# Fitting a helical minibinder to KhpA

An arginine stood at the rim of a largely hydrophobic helical surface on KhpA, a bacterial RNA-binding protein. A 76-residue minibinder faced this site with its second and third helices. All structures and binding outcomes here were computed predictions, and none was measured experimentally.

Target sequence: MKEMIEIIARALVDQPDAVSVTEINGSYTSIIELRVAKQDIGKIIGKQGRTADALRTLLNAASSKAKTRSRLEIID

Starting binder: SLNEVRIYIGRFERIAAETRSPEVKKAANALVLLADGIIAELEKLTGPAGRRLADRQASGVAKVFRELYEYLLANQ

Predicted starting complex, target first:
């Protein structure tokens, strides 16, 4: 799951080398932290938050396939 | 390649139009939006080095999209 988010995020931003994805496993939910360059935050969020919503939708679909619960956090 | 990503746009659009699953429809539409953004960003990469980078990133994205396509197709 984190590799999927990383690959997609790197392709969406101007500075792919600044993209960092960390998975933090909790008792009930794993947290996927996505870090990008400050100037790329807008590309990850998207107009009206639509890109971020799409990333969360994708993570939810992949989590259902894996029978897990995961949450995406976008950190600048 | 960018052509591979464009092929998956068509495939996700078809799933979104034909599926009876609201969850599959939402995921397919999210993938179309992400793919459009990815193409827009990768098309900005020019010159021989830029085209090589765009091809590498597009191939990674296409592999992710293939796996998601197969999952959504099986669950529509």

Each candidate was made from, and compared with, the best design so far, called the template. All mutations were in the binder.

## Helix 2 and helix 3 side chains

The first candidate changed L to Q at position 33, and predicted affinity decreased sharply. On helix 2, L33 had rested against target R50, whose long hydrocarbon stem can support a leucine. A polar amide probably suited that stem less well, although no reliable pose emerged to confirm it.

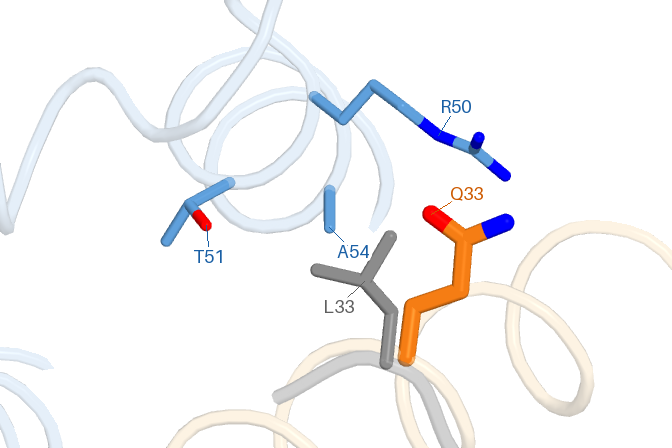
L to Q at position 33 near target R50, T51 and A54, with the old side chain gray, the new one orange and target residues blue. The close-ups each come from a single predicted structure, whose polar contacts are dashed; the text goes by what most predictions agree on, which may be fewer bonds.

Combining V to S at position 61 with Y to L at position 71 also decreased predicted affinity steeply. On helix 3, V61 had grazed target I7 and A11, while Y71 had lain against target K65. The candidate could not be placed confidently, and either loss might have mattered.

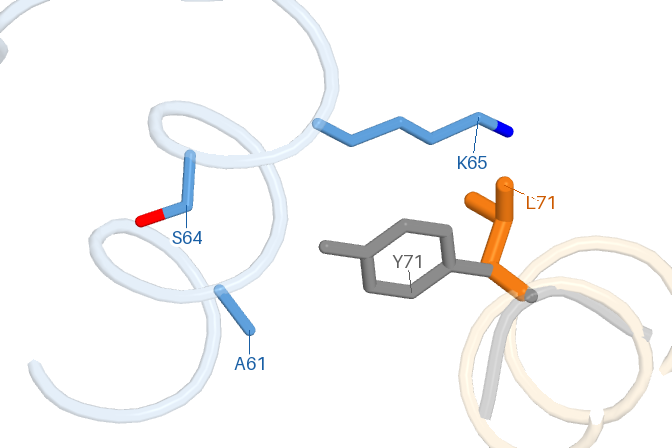
Y to L at position 71, overlaid on the template's pose near target A61, S64 and K65.

With Q to I at position 57 and V to Y at position 61, predicted affinity again decreased greatly. Both original residues had lightly touched the area around target A11. Tyrosine may have been too bulky there, but the pose was too uncertain to tell.

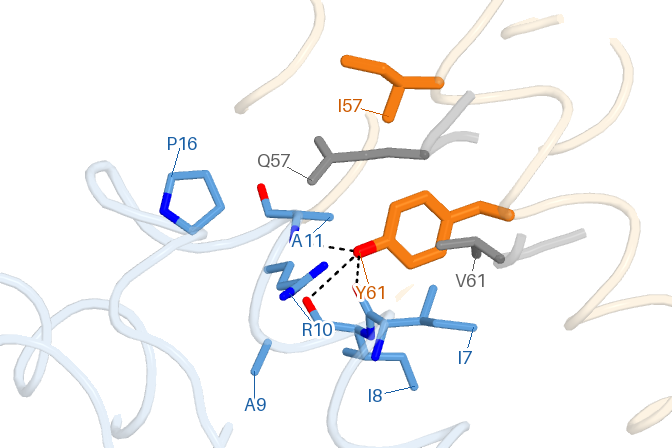
Q to I at position 57 and V to Y at position 61 near target I7, R10 and A11.

Pairing G to A at position 37 with E to G at position 67 produced a large increase in predicted affinity, and this became the template. A37 only brushed target L12, as glycine had, and position 67 had no stable contact in either form. The contacts did not explain the gain, though alanine may have steadied helix 2.

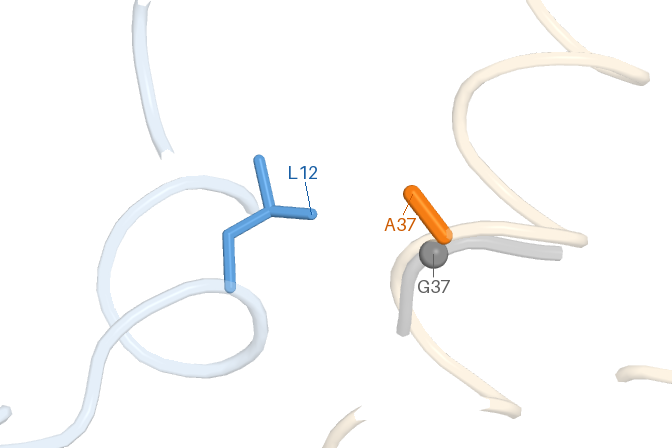
G to A at position 37 beside target L12.

Next came A to S at position 30 and Q to H at position 57, which decreased predicted affinity sharply. S30 still sat against target A54 and T57, possibly burying a hydroxyl unfavorably. H57 lay against target R10, A11 and P16 but lacked glutamine's hydrogen bond to the R10 backbone. Extra packing by binder L34 and L42 did not compensate.

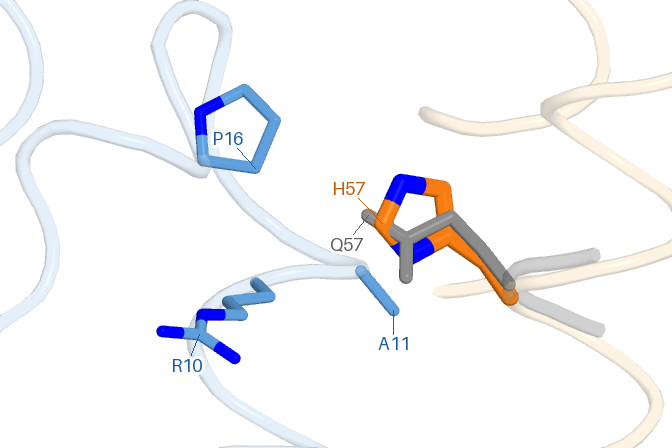
Q to H at position 57 near target R10, A11 and P16.

## The hydrophobic center and its rim

Changing I to M at position 38 caused a large decrease in predicted affinity. Methionine kept isoleucine's contacts with target A11 and L12 and also reached target I8, so no lost contact accounted for the result. The compact, less flexible isoleucine perhaps fitted better.

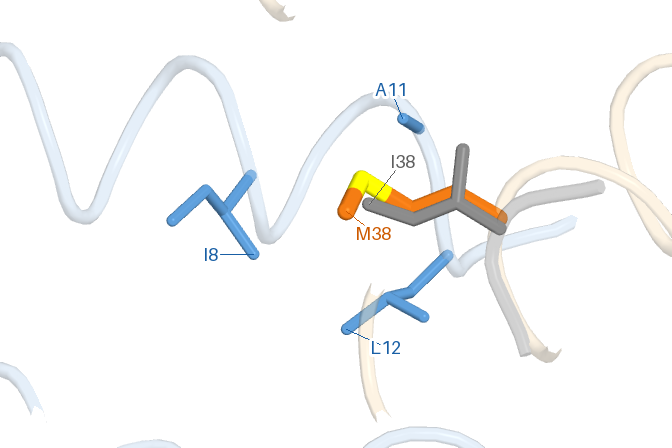
I to M at position 38 against target I8, A11 and L12.

After K to T at position 26 and Y to D at position 71, predicted affinity decreased. The shorter T26 scarcely reached target T57, and D71 replaced packing against target K65 with a salt bridge. The charge pair apparently could not offset the packing lost across both positions.

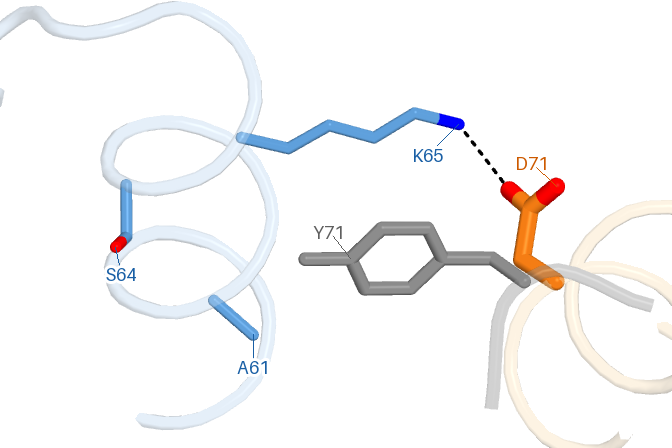
Y to D at position 71 near target A61, S64 and K65.

The mutation L to I at position 68 strongly decreased predicted affinity. Leucine had touched target M4 and L58, whereas isoleucine retained only L58. Isoleucine branches closer to the backbone, which probably suited this helical position poorly.

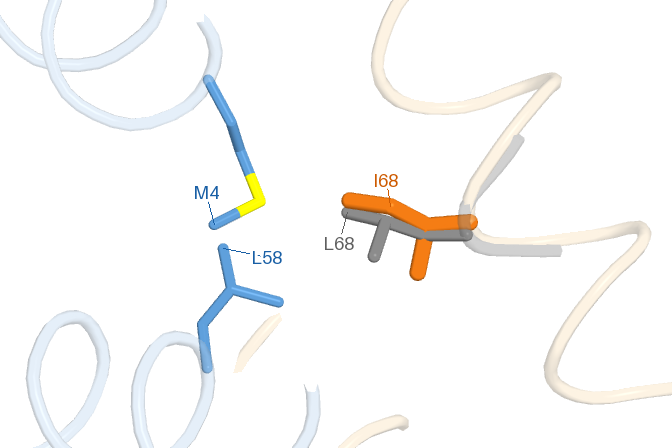
L to I at position 68 beside target M4 and L58.

Switching E to R at position 41 increased predicted affinity and gave a new template. Glutamate had formed a salt bridge with target K43 but sat near the negative charge of target D14. Arginine instead donated hydrogen bonds to the backbone of target R10, A11 and V13 while lying along A11 and L12. Carbonyls left exposed where a helix ends suit a positive donor, which likely helped. Binder K44 also lost its unfavorable proximity to target K43, and nearby packing shifted, with binder I38 gaining target I8 and binder L68 leaving target M4.

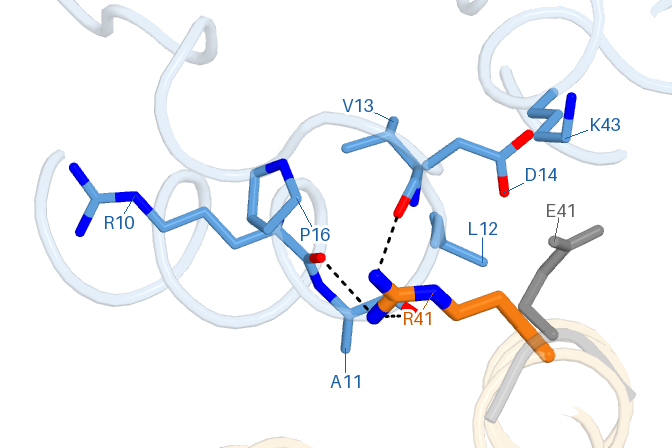
E to R at position 41 near target R10, A11, V13, D14 and K43.

Together, A to T at position 27 and L to M at position 68 increased predicted affinity, and both were carried forward. T27 settled against target A61, which alanine had only skimmed. M68 kept target L58 and also reached A61. Better coverage of that small hydrophobic residue was a plausible cause, but neither mutation was tested alone.

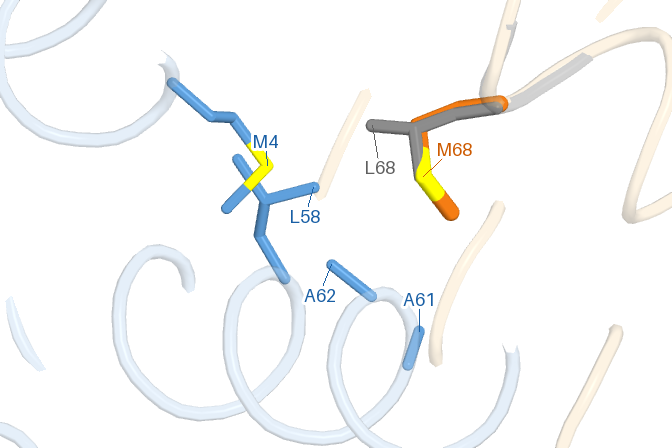
L to M at position 68 near target M4, L58 and A61.

A candidate with L to A at position 31 and L to F at position 34 showed decreased predicted affinity. Position 31 remained marginal to target L58. F34 kept leucine's contacts with target I8, A54, L55 and L58 and added L12 and T51. Although some neighbors gained contacts, binder I38 and V61 lost target I8, and binder L33 lost target R50, suggesting that the ring displaced them.

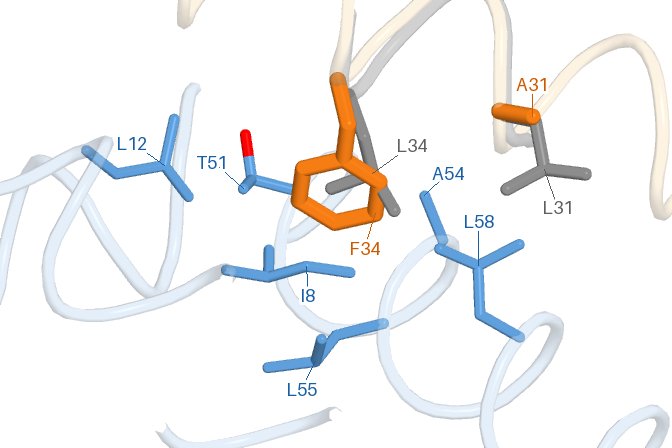
L to A at position 31 and L to F at position 34 near target I8, L12, L55 and L58.

When T to K at position 27 accompanied I to S at position 38, predicted affinity decreased. K27 reached target T57 as well as A61, but S38 lost target I8 and hardly met A11 or L12. Binder R41 also lost its hydrogen bond to target A11. Small, polar serine probably left this hydrophobic patch underfilled.

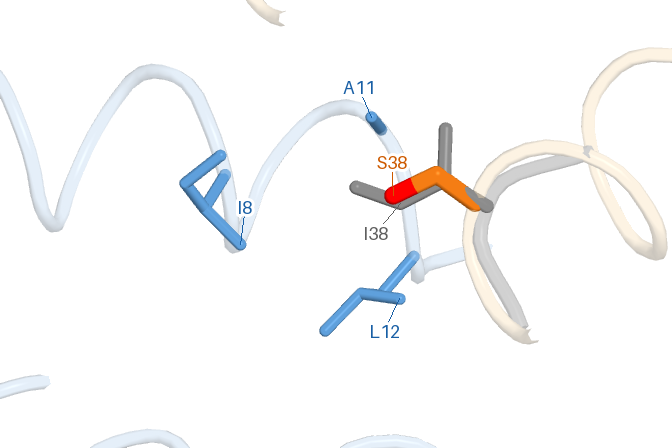
I to S at position 38 beside target I8, A11 and L12.

## Along the flanks of the binding helices

Replacing glycine, G to S at position 67, left predicted affinity essentially unchanged, so the template stayed. By then, the G67 backbone hydrogen-bonded to target K65. Serine bonded to the same lysine, apparently an even trade.

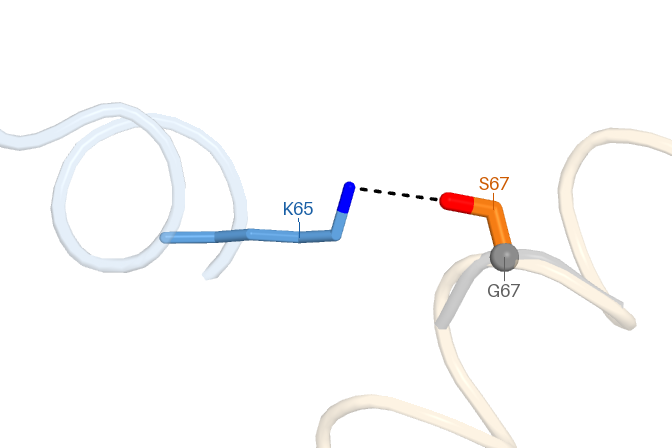
G to S at position 67 beside target K65.

With A to E at position 49 and G to Q at position 60, predicted affinity held steady, and neither was kept. Position 49 had no lasting target contact either way. Q60 leaned more fully on target I7 than glycine had, without evident benefit.

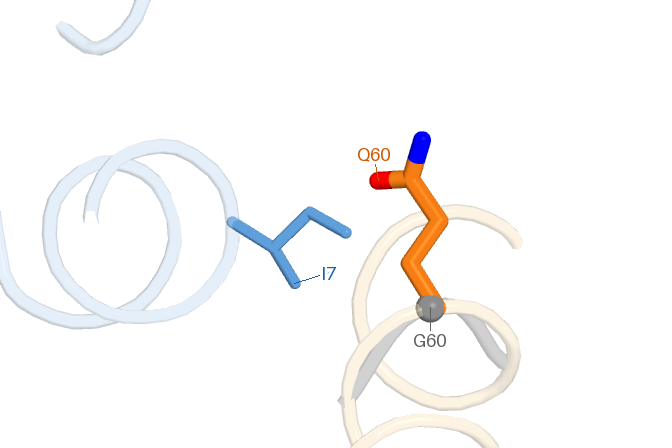
G to Q at position 60 beside target I7.

The pair V to I at position 32 and A to L at position 37 made little difference to predicted affinity and was not retained. Position 32 stayed off the interface. L37 packed against target L12 and T51, but binder L33 lost target R50, perhaps cancelling the gain.

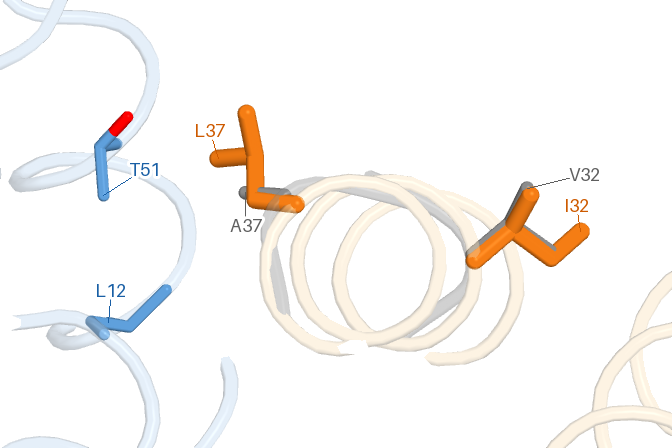
V to I at position 32 and A to L at position 37, with target L12 and T51.

Introducing K to Q at position 44 and M to F at position 68 left predicted affinity about level, and the template stood. Neither residue at position 44 made a steady contact. F68 kept target L58 and exchanged target A61 for M4, suggesting room for more than one hydrophobic shape.

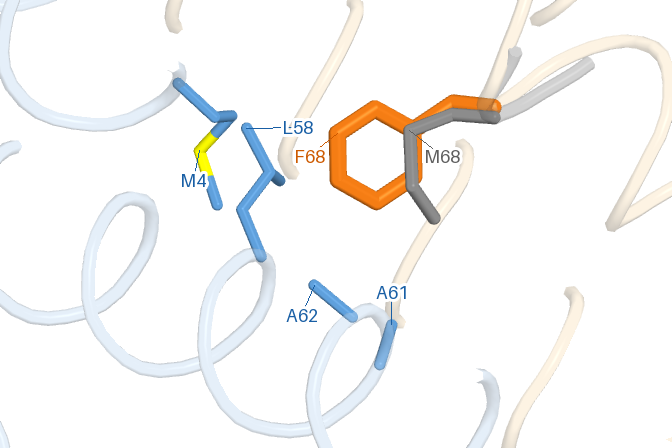
M to F at position 68 near target M4, L58 and A61.

## The whole interface

The best design carried T27, A37, R41, G67 and M68, and its predicted affinity was far above that of the starting binder.

Final binder: SLNEVRIYIGRFERIAAETRSPEVKKTANALVLLADAIIARLEKLTGPAGRRLADRQASGVAKVFRGMYEYLLANQ

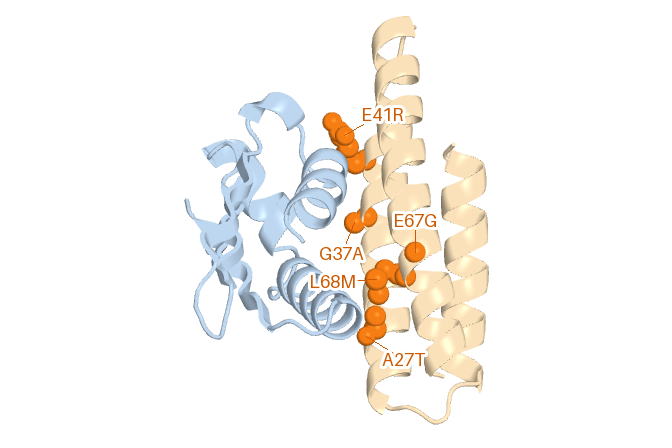
The final complex, with the target pale blue, the binder pale orange and side chains that differ from the start as orange spheres.

The predictions favored a closely fitted aliphatic center on helix 2, with L34 against target I8, A54, L55 and L58, and I38 against target I8, A11 and L12. Beside these sat a small A30, L33 on target R50, and T27 on target A61. Helix 3 contributed valines at 61 and 64, a hydrophobic residue such as methionine or phenylalanine at 68, and Y71 against target K65. At the rim, the favored polar residues were R41 and Q57, both hydrogen-bonding to the backbone around target R10.

The predictions argued most directly against glutamine at binder position 33, methionine at 38 and isoleucine at 68. Paired mutations also cast doubt on serine at 30, 38 or 61, aromatic rings at 34 or 61, and replacing Q57 or Y71. Added contacts alone did not reliably increase predicted affinity, especially when existing packing or backbone hydrogen bonds were lost.